# Nanobody substitutions against an Elstera ribbon-helix-helix protein

Target, a ribbon-helix-helix domain-containing protein from Elstera: MPTHPDTRPPRRASPLLSDSTLRCQTVRIGTRRTSLRLEPEMWDALETITRLTGRSLPQVMTDIDLYRQQSSLTSAVRVVILKFFRAAALDSAAPPTHWLDSAIRPPRATPPERQRA

Starting nanobody (VHH), numbered sequentially like the target: QVQLVESGGGLVQAGGSLRLSCAASGSISDMDLLGWYRQAPGKQRELVAVIILKSIIEYADSVEGRSTISSDNAKNTVYLQLSSLKPEDTAVYYCNALRLSPSNPGALDNYWGQGTQVTVSS

This is the structural model for those sequences.
């Protein structure tokens, strides 16, 4: 069999909003709520992070929001997920809370490369 | 337990190409991270390329534009294609697979291969 048959199941939802494979959930950040659209695998990854670290999803999201600087919340979440699992692979002896903390904190002394247009 | 076995390394002239393969003894379709790392003598192990959550691909700056990571779930194999090879690409290349453990809740299964040597001569 070819390795690239496109057999993904079709989605059946409103054409205006359903053309995306993303899943939208409302998350709490501090005292407010916001909608976040992520792939199902990203929601699964967030659940894994909460289970391993013992932190609630609102706690994780609040910390991500606090440290994200200029990034969108969606981008910041994706970056934290990437860094968390990378830390788990490279430093598996450290506790999972260490993986999370290192994934959330911004890189030290990042030069300002902001584009002001 | 999943075992990872890398192959495809060897001696290659600068400017050449290699395709590394990582054969897994079990399914890779449930892995949250599939990746290639490398370690040159006296240096720390560094990321080369990774597939995260089956959809996000990241490359190290040093190989971006000249490397491709892919996977074939039917063959339980992860590939790394390297082209335009340079002497600084000389290293042992390691395959990595990581997932939430299905048998030990709250733990991660973290598998590493034993590595394959890539040597790029000028």
């Amino acid at each position: 069999m070819p390795t690239h048959p496109d057999t993904r199941p079709p989605r059946r939802a409103s054409p205006l909003l359903s053309d995306s494979t993303l899943r939208c959930q409302t998350v709490r950040i501090g005292t407010r709520r916001t909608s976040l659209r992520l792939e199902p695998e990203m929601w699964d990854a967030l659940e894994t992070i909460t289970r391993l670290t013992g932190r609630s999803l609102p706690q994780v999201m609040t910390d991500i929001d606090l440290y994200r600087q200029q990034s969108s919340l969606t981008s910041a979440v994706r970056v934290v997920i990437l860094k968390f699992f990378r830390a788990a692979a490279l430093d598996s002896a450290a506790p999972p809370t260490h993986w999370l903390d290192s994934a959330i904190r911004p890189p030290r002394a990042t030069p300002p490369e902001r584009q002001r247009a | 337990q999943v075992q990872l076995v890398e192959s495809g390394g060897g001696l290659v002239q600068a400017g050449g190409s290699l395709r590394l393969s990582c054969a897994a003894s079990g399914s890779i379709s449930d892995m949250d991270l599939l990746g290639w790392y490398r370690q040159a003598p006296g240096k720390q192990r560094e990321l080369v390329a990774v597939i995260i959550l089956k959809s996000i691909i990241e490359y190290a700056d040093s190989v971006e534009g000249r490397s491709t990571i892919s996977s074939d779930n039917a063959k339980n194999t992860v590939y790394l294609q390297l082209s335009s090879l340079k002497p600084e690409d000389t290293a042992v290349y390691y395959c990595n697979a990581l997932r939430l453990s299905p048998s030990n809740p709250g733990a991660l299964d973290n598998y590493w291969g034993q590595g394959t040597q890539v040597t790029v001569s000028s």

Every structure and binding outcome here was computed, and nothing was tested at the bench.

## L33K+N110M

The first design changed the binder's Leu33, in CDR1, which lay against target Phe85, and Asn110, in CDR3, which grazed target Ala88, Ala89 and Ser92. The predicted hold on the target was weaker. The complex could not be modelled reliably. A charge beside the phenyl ring was a plausible cause, but the two substitutions could not be separated.

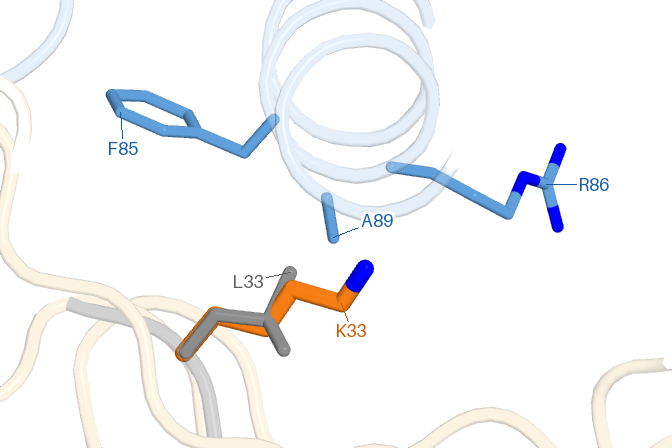
L33K laid onto the parent pose near target Phe85, Arg86 and Ala89, with the old side chain gray, the new one orange and target residues blue. Throughout, dashed lines are the polar contacts of just the one model drawn; a bond that most other predictions lack is treated as absent in the text.

## L98F

The binder's Leu98, in CDR3, rested on target Ala88. Given phenylalanine there, the binder was expected to bind about as well as before. The ring kept Ala88 and also reached target Phe85, but the extra contact brought no evident benefit, and the parent sequence stayed.

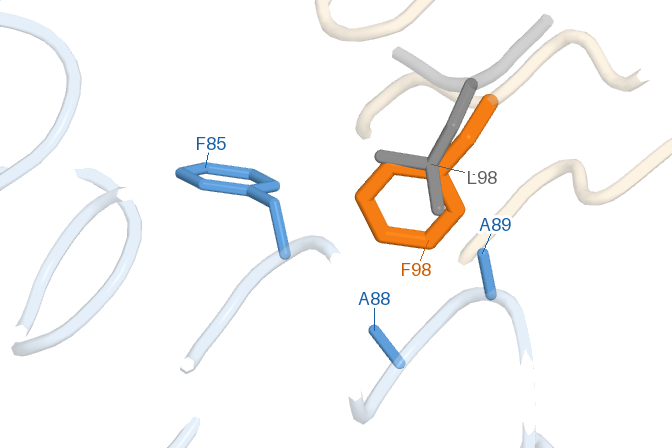
L98F beside target Phe85, Ala88 and Ala89.

## N96E

Asn96, at the base of the binder's CDR3, made only glancing contact with target Ala89. N96E weakened predicted binding. No dependable pose emerged; perhaps the longer, charged side chain was hard to accommodate beside a nonpolar helix face.

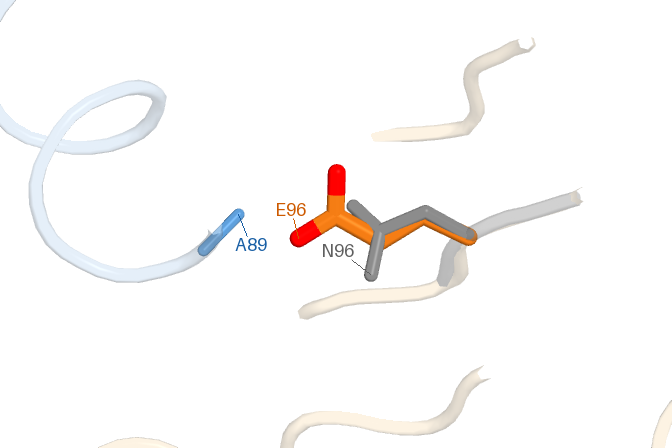
N96E laid onto the parent pose near target Ala89.

## I56R

In CDR2, the binder's Ile56 sat against target Met42. Carrying I56R, the modelled complex appeared less stable than the parent's. Its geometry was uncertain, but exchanging a compact hydrophobe for a positive charge in the vicinity of target Arg78 may have been unfavorable.

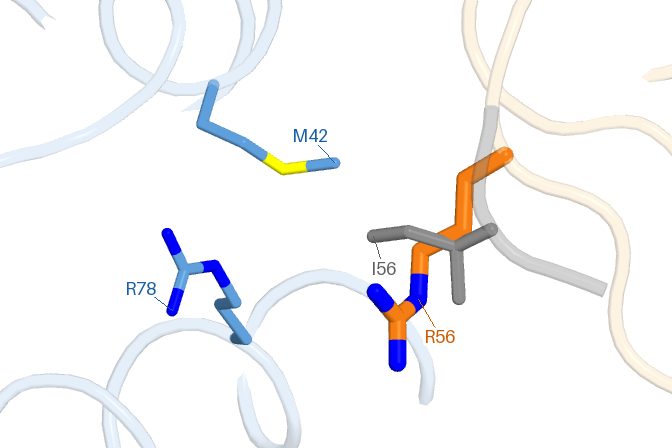
I56R with target Met42 and Arg78.

## G106R

Gly106, in the binder's CDR3, just brushed target Leu52. Modelled with the target, the G106R variant was seemingly a much stronger binder, and it became the parent sequence. The arginine made light contacts with target Arg51, Leu52, Thr53, Gly54 and Pro96. Its long side chain may have helped by reaching across the end of that helix, although such faint contacts hardly explained so large a gain.

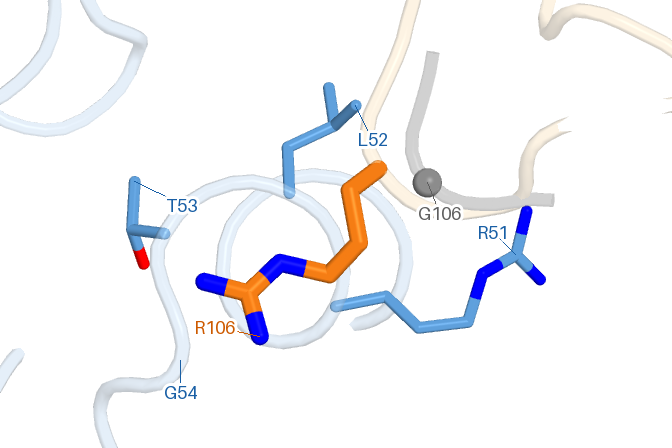
G106R alongside target Arg51, Leu52, Thr53 and Gly54.

## S55E+I56Y

This design altered two CDR2 neighbors in the binder: Ser55, which contacted target Glu41, and Ile56, on target Met42. It was computed to be a weaker binder than its parent. Tyr56 kept Met42 and hydrogen-bonded to target Glu39, but Glu55 came close to the like charge of Glu41. The pose shifted, and binder Glu58 left target Leu82. Repulsion may have outweighed the new bond, though neither substitution was tried alone.

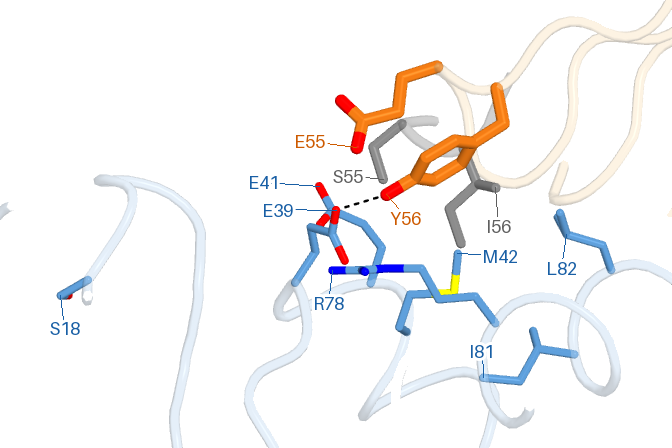
S55E+I56Y among target Glu39, Glu41, Met42, Arg78 and Leu82.

## I56N

Here the binder's Ile56, still against target Met42, became asparagine. The computed grip on the target loosened. Asn56 only skimmed Met42 and target Arg78, suggesting that in this pose the small amide could not replace the isoleucine's nonpolar contact.

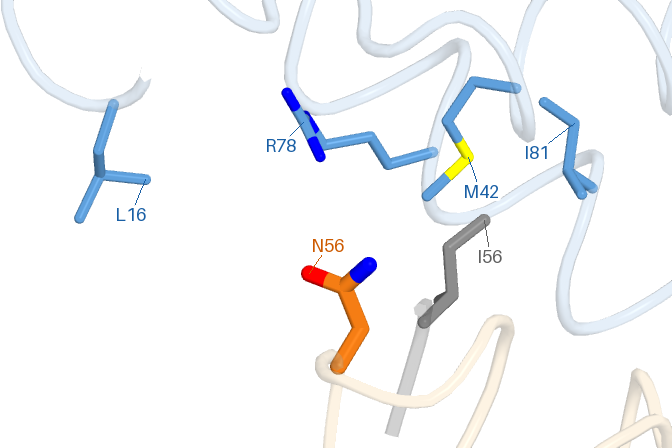
I56N near target Leu16, Met42, Arg78 and Ile81.

## L98D

In the G106R parent, binder Leu98 nestled among target Phe85, Ala88 and Ala89. With aspartate there, the binder was expected to bind far worse. No reliable complex was obtained. Those three side chains offered a carboxylate no partner, so burying it would probably have been costly.

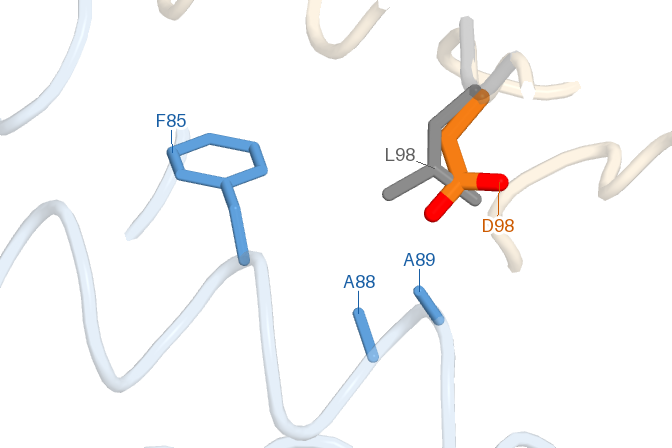
L98D laid onto the parent pose at target Phe85, Ala88 and Ala89.

## L98Y

The same binder leucine, on target Phe85, Ala88 and Ala89, was next changed to tyrosine. L98Y greatly weakened predicted binding, and the model did not settle on a trustworthy pose. The ring and its hydroxyl may have been too much for the space available in this parent.

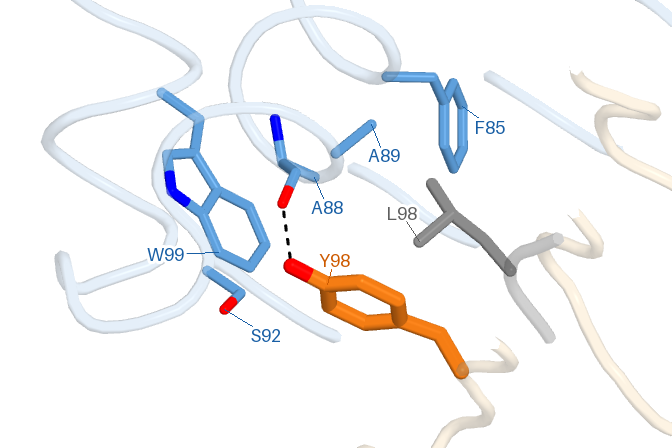
L98Y with target Phe85, Ala88, Ala89, Ser92 and Trp99.

## S55Q

The binder's Ser55 lay against target Glu41. With S55Q, the predicted complex looked less stable than the parent's. Glutamine kept the Glu41 contact, so the contacts did not explain the loss. Since this side chain was neutral, length as well as charge may have mattered at this position.

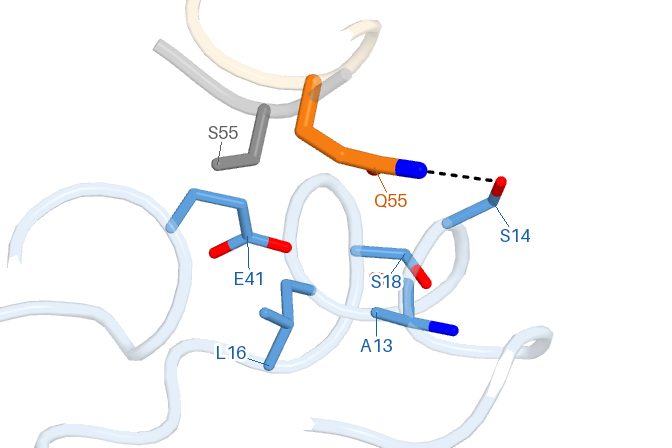
S55Q near target Ser14, Leu16, Ser18 and Glu41.

## N110Y

By now the binder's Asn110 hydrogen-bonded to the backbone of target Ala89. The N110Y variant, as modelled, seemed a weaker binder. Tyrosine bonded instead to the backbone of target Ala88 and leaned on Ala88 and Ser92, while binder Glu58 gained a salt bridge to target Arg86. However, the binder's framework Trp112 lost target Ala89 and Leu90. The larger residue may have bought its contacts at that neighbor's expense.

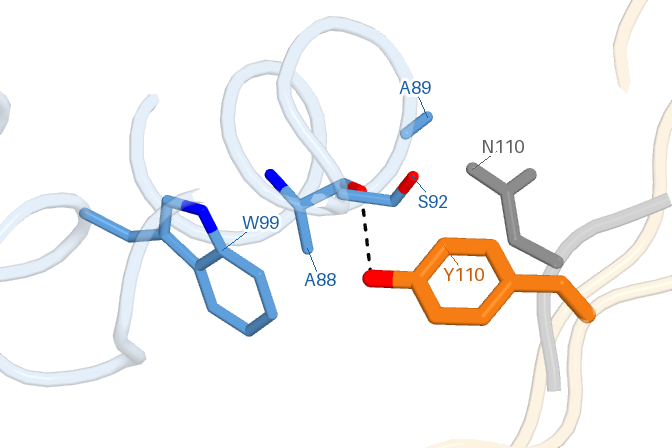
N110Y beside target Ala88, Ala89, Ser92 and Trp99.

## L98F with Arg106 present

Phenylalanine again replaced binder Leu98, which now touched target Phe85, Ala88 and Ala89. Built on the G106R parent, this variant was predicted to be by far the weaker binder. It gave no credible pose, although the same substitution had been neutral in the starting sequence. The site may have tightened after G106R, leaving room for leucine but not for either aromatic ring.

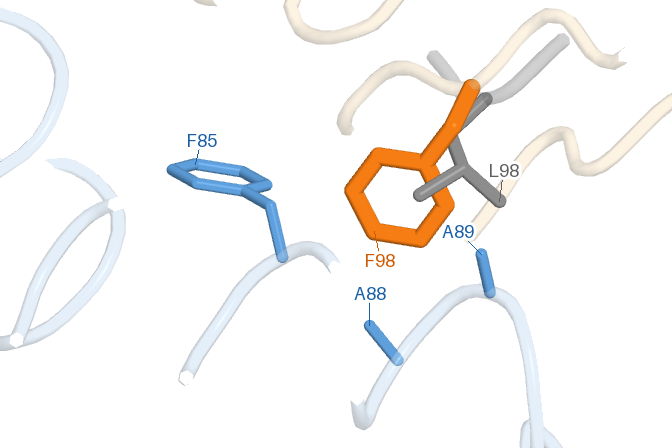
L98F with target Phe85, Ala88 and Ala89.

## L33E

The binder's Leu33 still rested on target Phe85. In the L33E variant, the predicted hold was far weaker, and the binder could not be placed with confidence. Even with target Arg86 nearby, a charge apparently could not stand in for a hydrophobe against the ring, consistent with the earlier design containing Lys33.

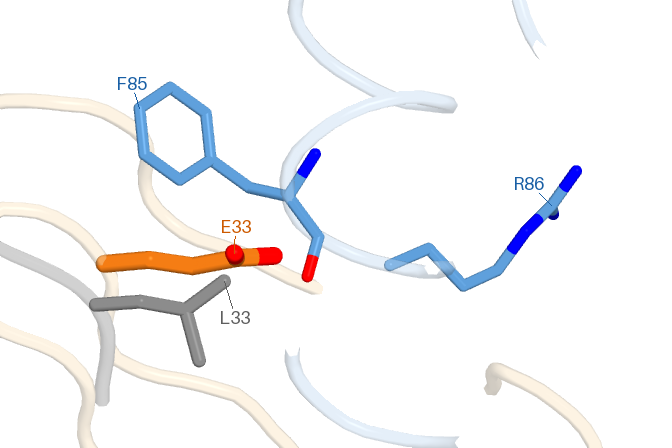
L33E near target Phe85 and Arg86.

## D32L

Asp32, in the binder's CDR1, had no consistent contact with the target. Given leucine there, the binder was expected to bind better, and this design became the parent sequence. Leu32 met target Phe85 and the pose shifted. Binder Leu33 extended to target Ala88 and Ala89, and framework Tyr37 traded its contact with target Leu90 for a hydrogen bond to the Ala89 backbone. Binder Ile52 and Leu53 lost target Leu82 and Glu41, respectively. Replacing a carboxylate with a hydrophobe probably let CDR1 sit better on this nonpolar helix face.

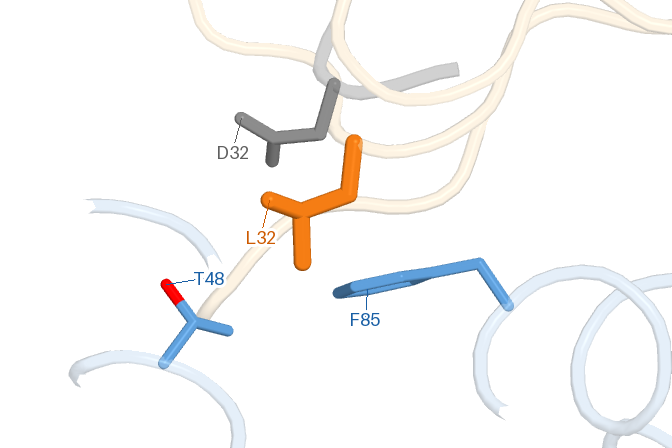
D32L with target Thr48 and Phe85.

## R106S

The binder's Arg106 lightly touched target Arg51, Leu52 and Gly54. R106S reduced the computed binding strength. Serine still grazed Arg51 and Leu52 but no longer reached Gly54. The pose moved, restoring some older contacts, including binder Ile52 on target Leu82, while binder Leu33 lost the two target alanines and Tyr37 lost its hydrogen bond. Arginine's reach may have helped hold the parent's orientation.

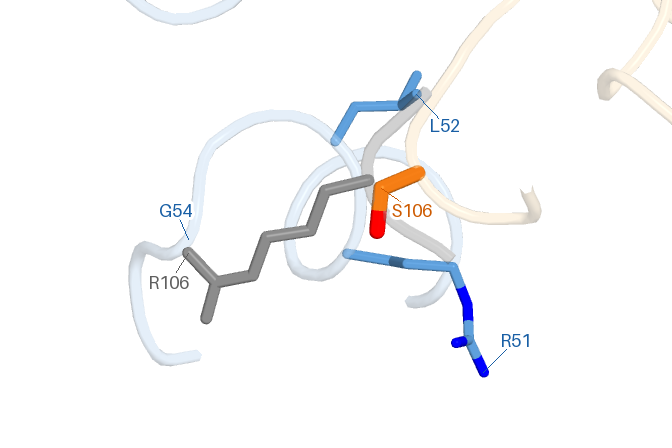
R106S beside target Arg51, Leu52 and Gly54.

## R106H

Histidine was then tried in place of binder Arg106, with its faint contacts to target Arg51, Leu52 and Gly54. The modelled complex appeared less stable than the parent's. His106 hydrogen-bonded to the Arg51 backbone, but the pose shifted again. The binder's framework gained contacts with target Arg86 and Leu90, while Leu33 and Tyr37 suffered the same losses as with serine. A local bond evidently did not replace arginine's length or charge.

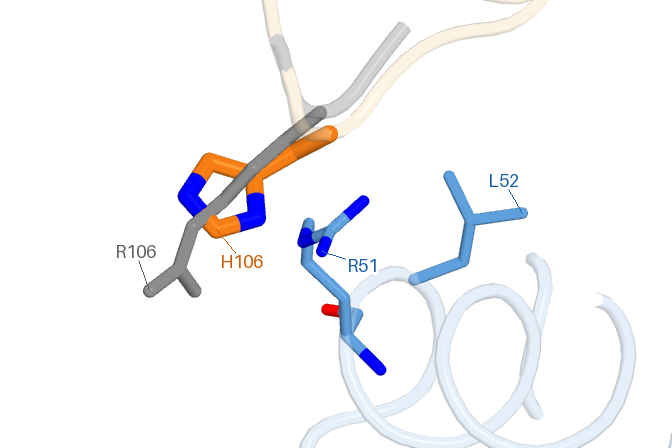
R106H near target Arg51 and Leu52, with the parent binder laid onto the new pose.

## L33I+I56N

Binder Leu33 covered target Phe85, Ala88 and Ala89, whereas Ile56 now only brushed target Met42 and Leu82. The doubly substituted variant was seemingly a stronger binder in the model, and it became the parent sequence. Ile33 kept all three contacts and Asn56 settled against Leu82. Binder Ile52 gained target Arg86, while Leu32 lost Phe85. I56N alone had been unfavorable earlier, but after the pose change there may have been little Met42 contact left to lose. Neither substitution could be credited separately.

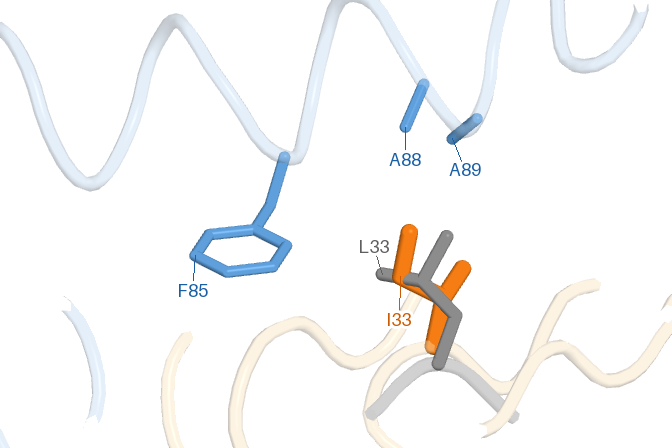
L33I, from the L33I+I56N design, against target Phe85, Ala88 and Ala89.

## I33F+L108V

This design changed binder Ile33, on target Phe85, Ala88 and Ala89, and Leu108 of CDR3, on target Leu52 and Trp99. It was predicted to bind more weakly than its parent. Val108 retained both partners, but Phe33 lay on target Leu82 and Phe85, leaving the alanines. In the shifted pose, binder Leu32 regained Phe85, and Tyr37 exchanged its hydrogen bond for contacts with target Arg86 and Leu90. Binder Leu47 and Ile52 lost Leu90 and Arg86, respectively. The bulky ring may have displaced the binder, though the shorter valine could also have contributed.

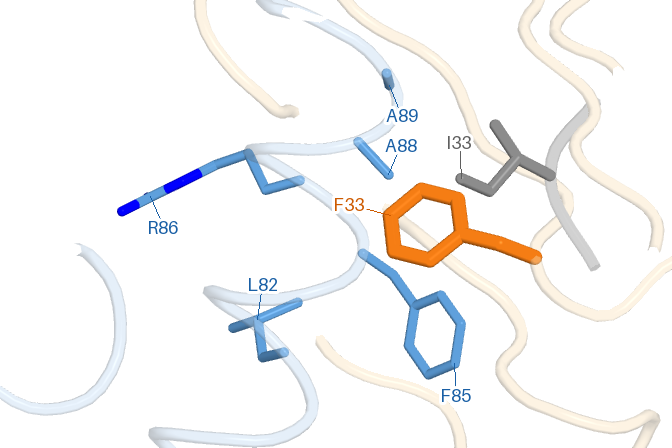
I33F, from the I33F+L108V design, among target Leu82, Phe85, Arg86, Ala88 and Ala89.

## The resulting nanobody and what the target favors

The best design carried D32L+L33I+I56N+G106R. It was predicted to bind far better than the starting nanobody, with a confidently modelled interface.

Its sequence was: QVQLVESGGGLVQAGGSLRLSCAASGSISDMLILGWYRQAPGKQRELVAVIILKSNIEYADSVEGRSTISSDNAKNTVYLQLSSLKPEDTAVYYCNALRLSPSNPRALDNYWGQGTQVTVSS

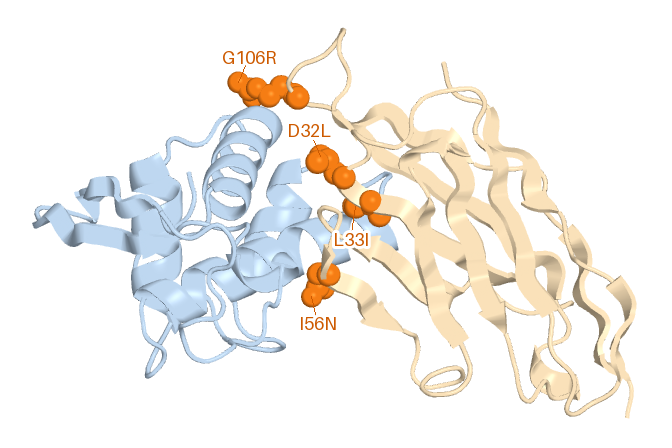
The whole final complex, with the target pale blue, the binder pale orange and the side chains that differ from the start as orange spheres.

The predictions favored aliphatic side chains over the target helix running from Leu82 to Leu90. Binder Ile33 covered Phe85, Ala88 and Ala89, Ile52 and Leu53 also met Phe85, and Leu47 lay on Leu90. Leucine was preferred to aspartate at binder position 32, although its direct contact did not persist, and it was never bettered at 98. On a second nonpolar patch, binder Leu100 met target Thr48 and Leu52, and Leu108 met Leu52 and Trp99. At binder position 106, beside target Gly54, arginine outperformed glycine, serine and histidine.

Polar links completed the modelled interface: binder Tyr37 to the backbone of target Ala89, binder Glu58 to target Arg86, and binder Asn110 to target Ser92. Binder Asn56 rested on target Leu82, but was favored only together with Ile33 in the later pose.

The predictions argued against charges at binder positions 33, 96 and 98, arginine at 56, longer side chains at 55, tyrosine at 110, and aromatic rings at 98 once Arg106 was present. Added contacts alone did not ensure a predicted gain, and a substitution's effect could change with the sequence around it.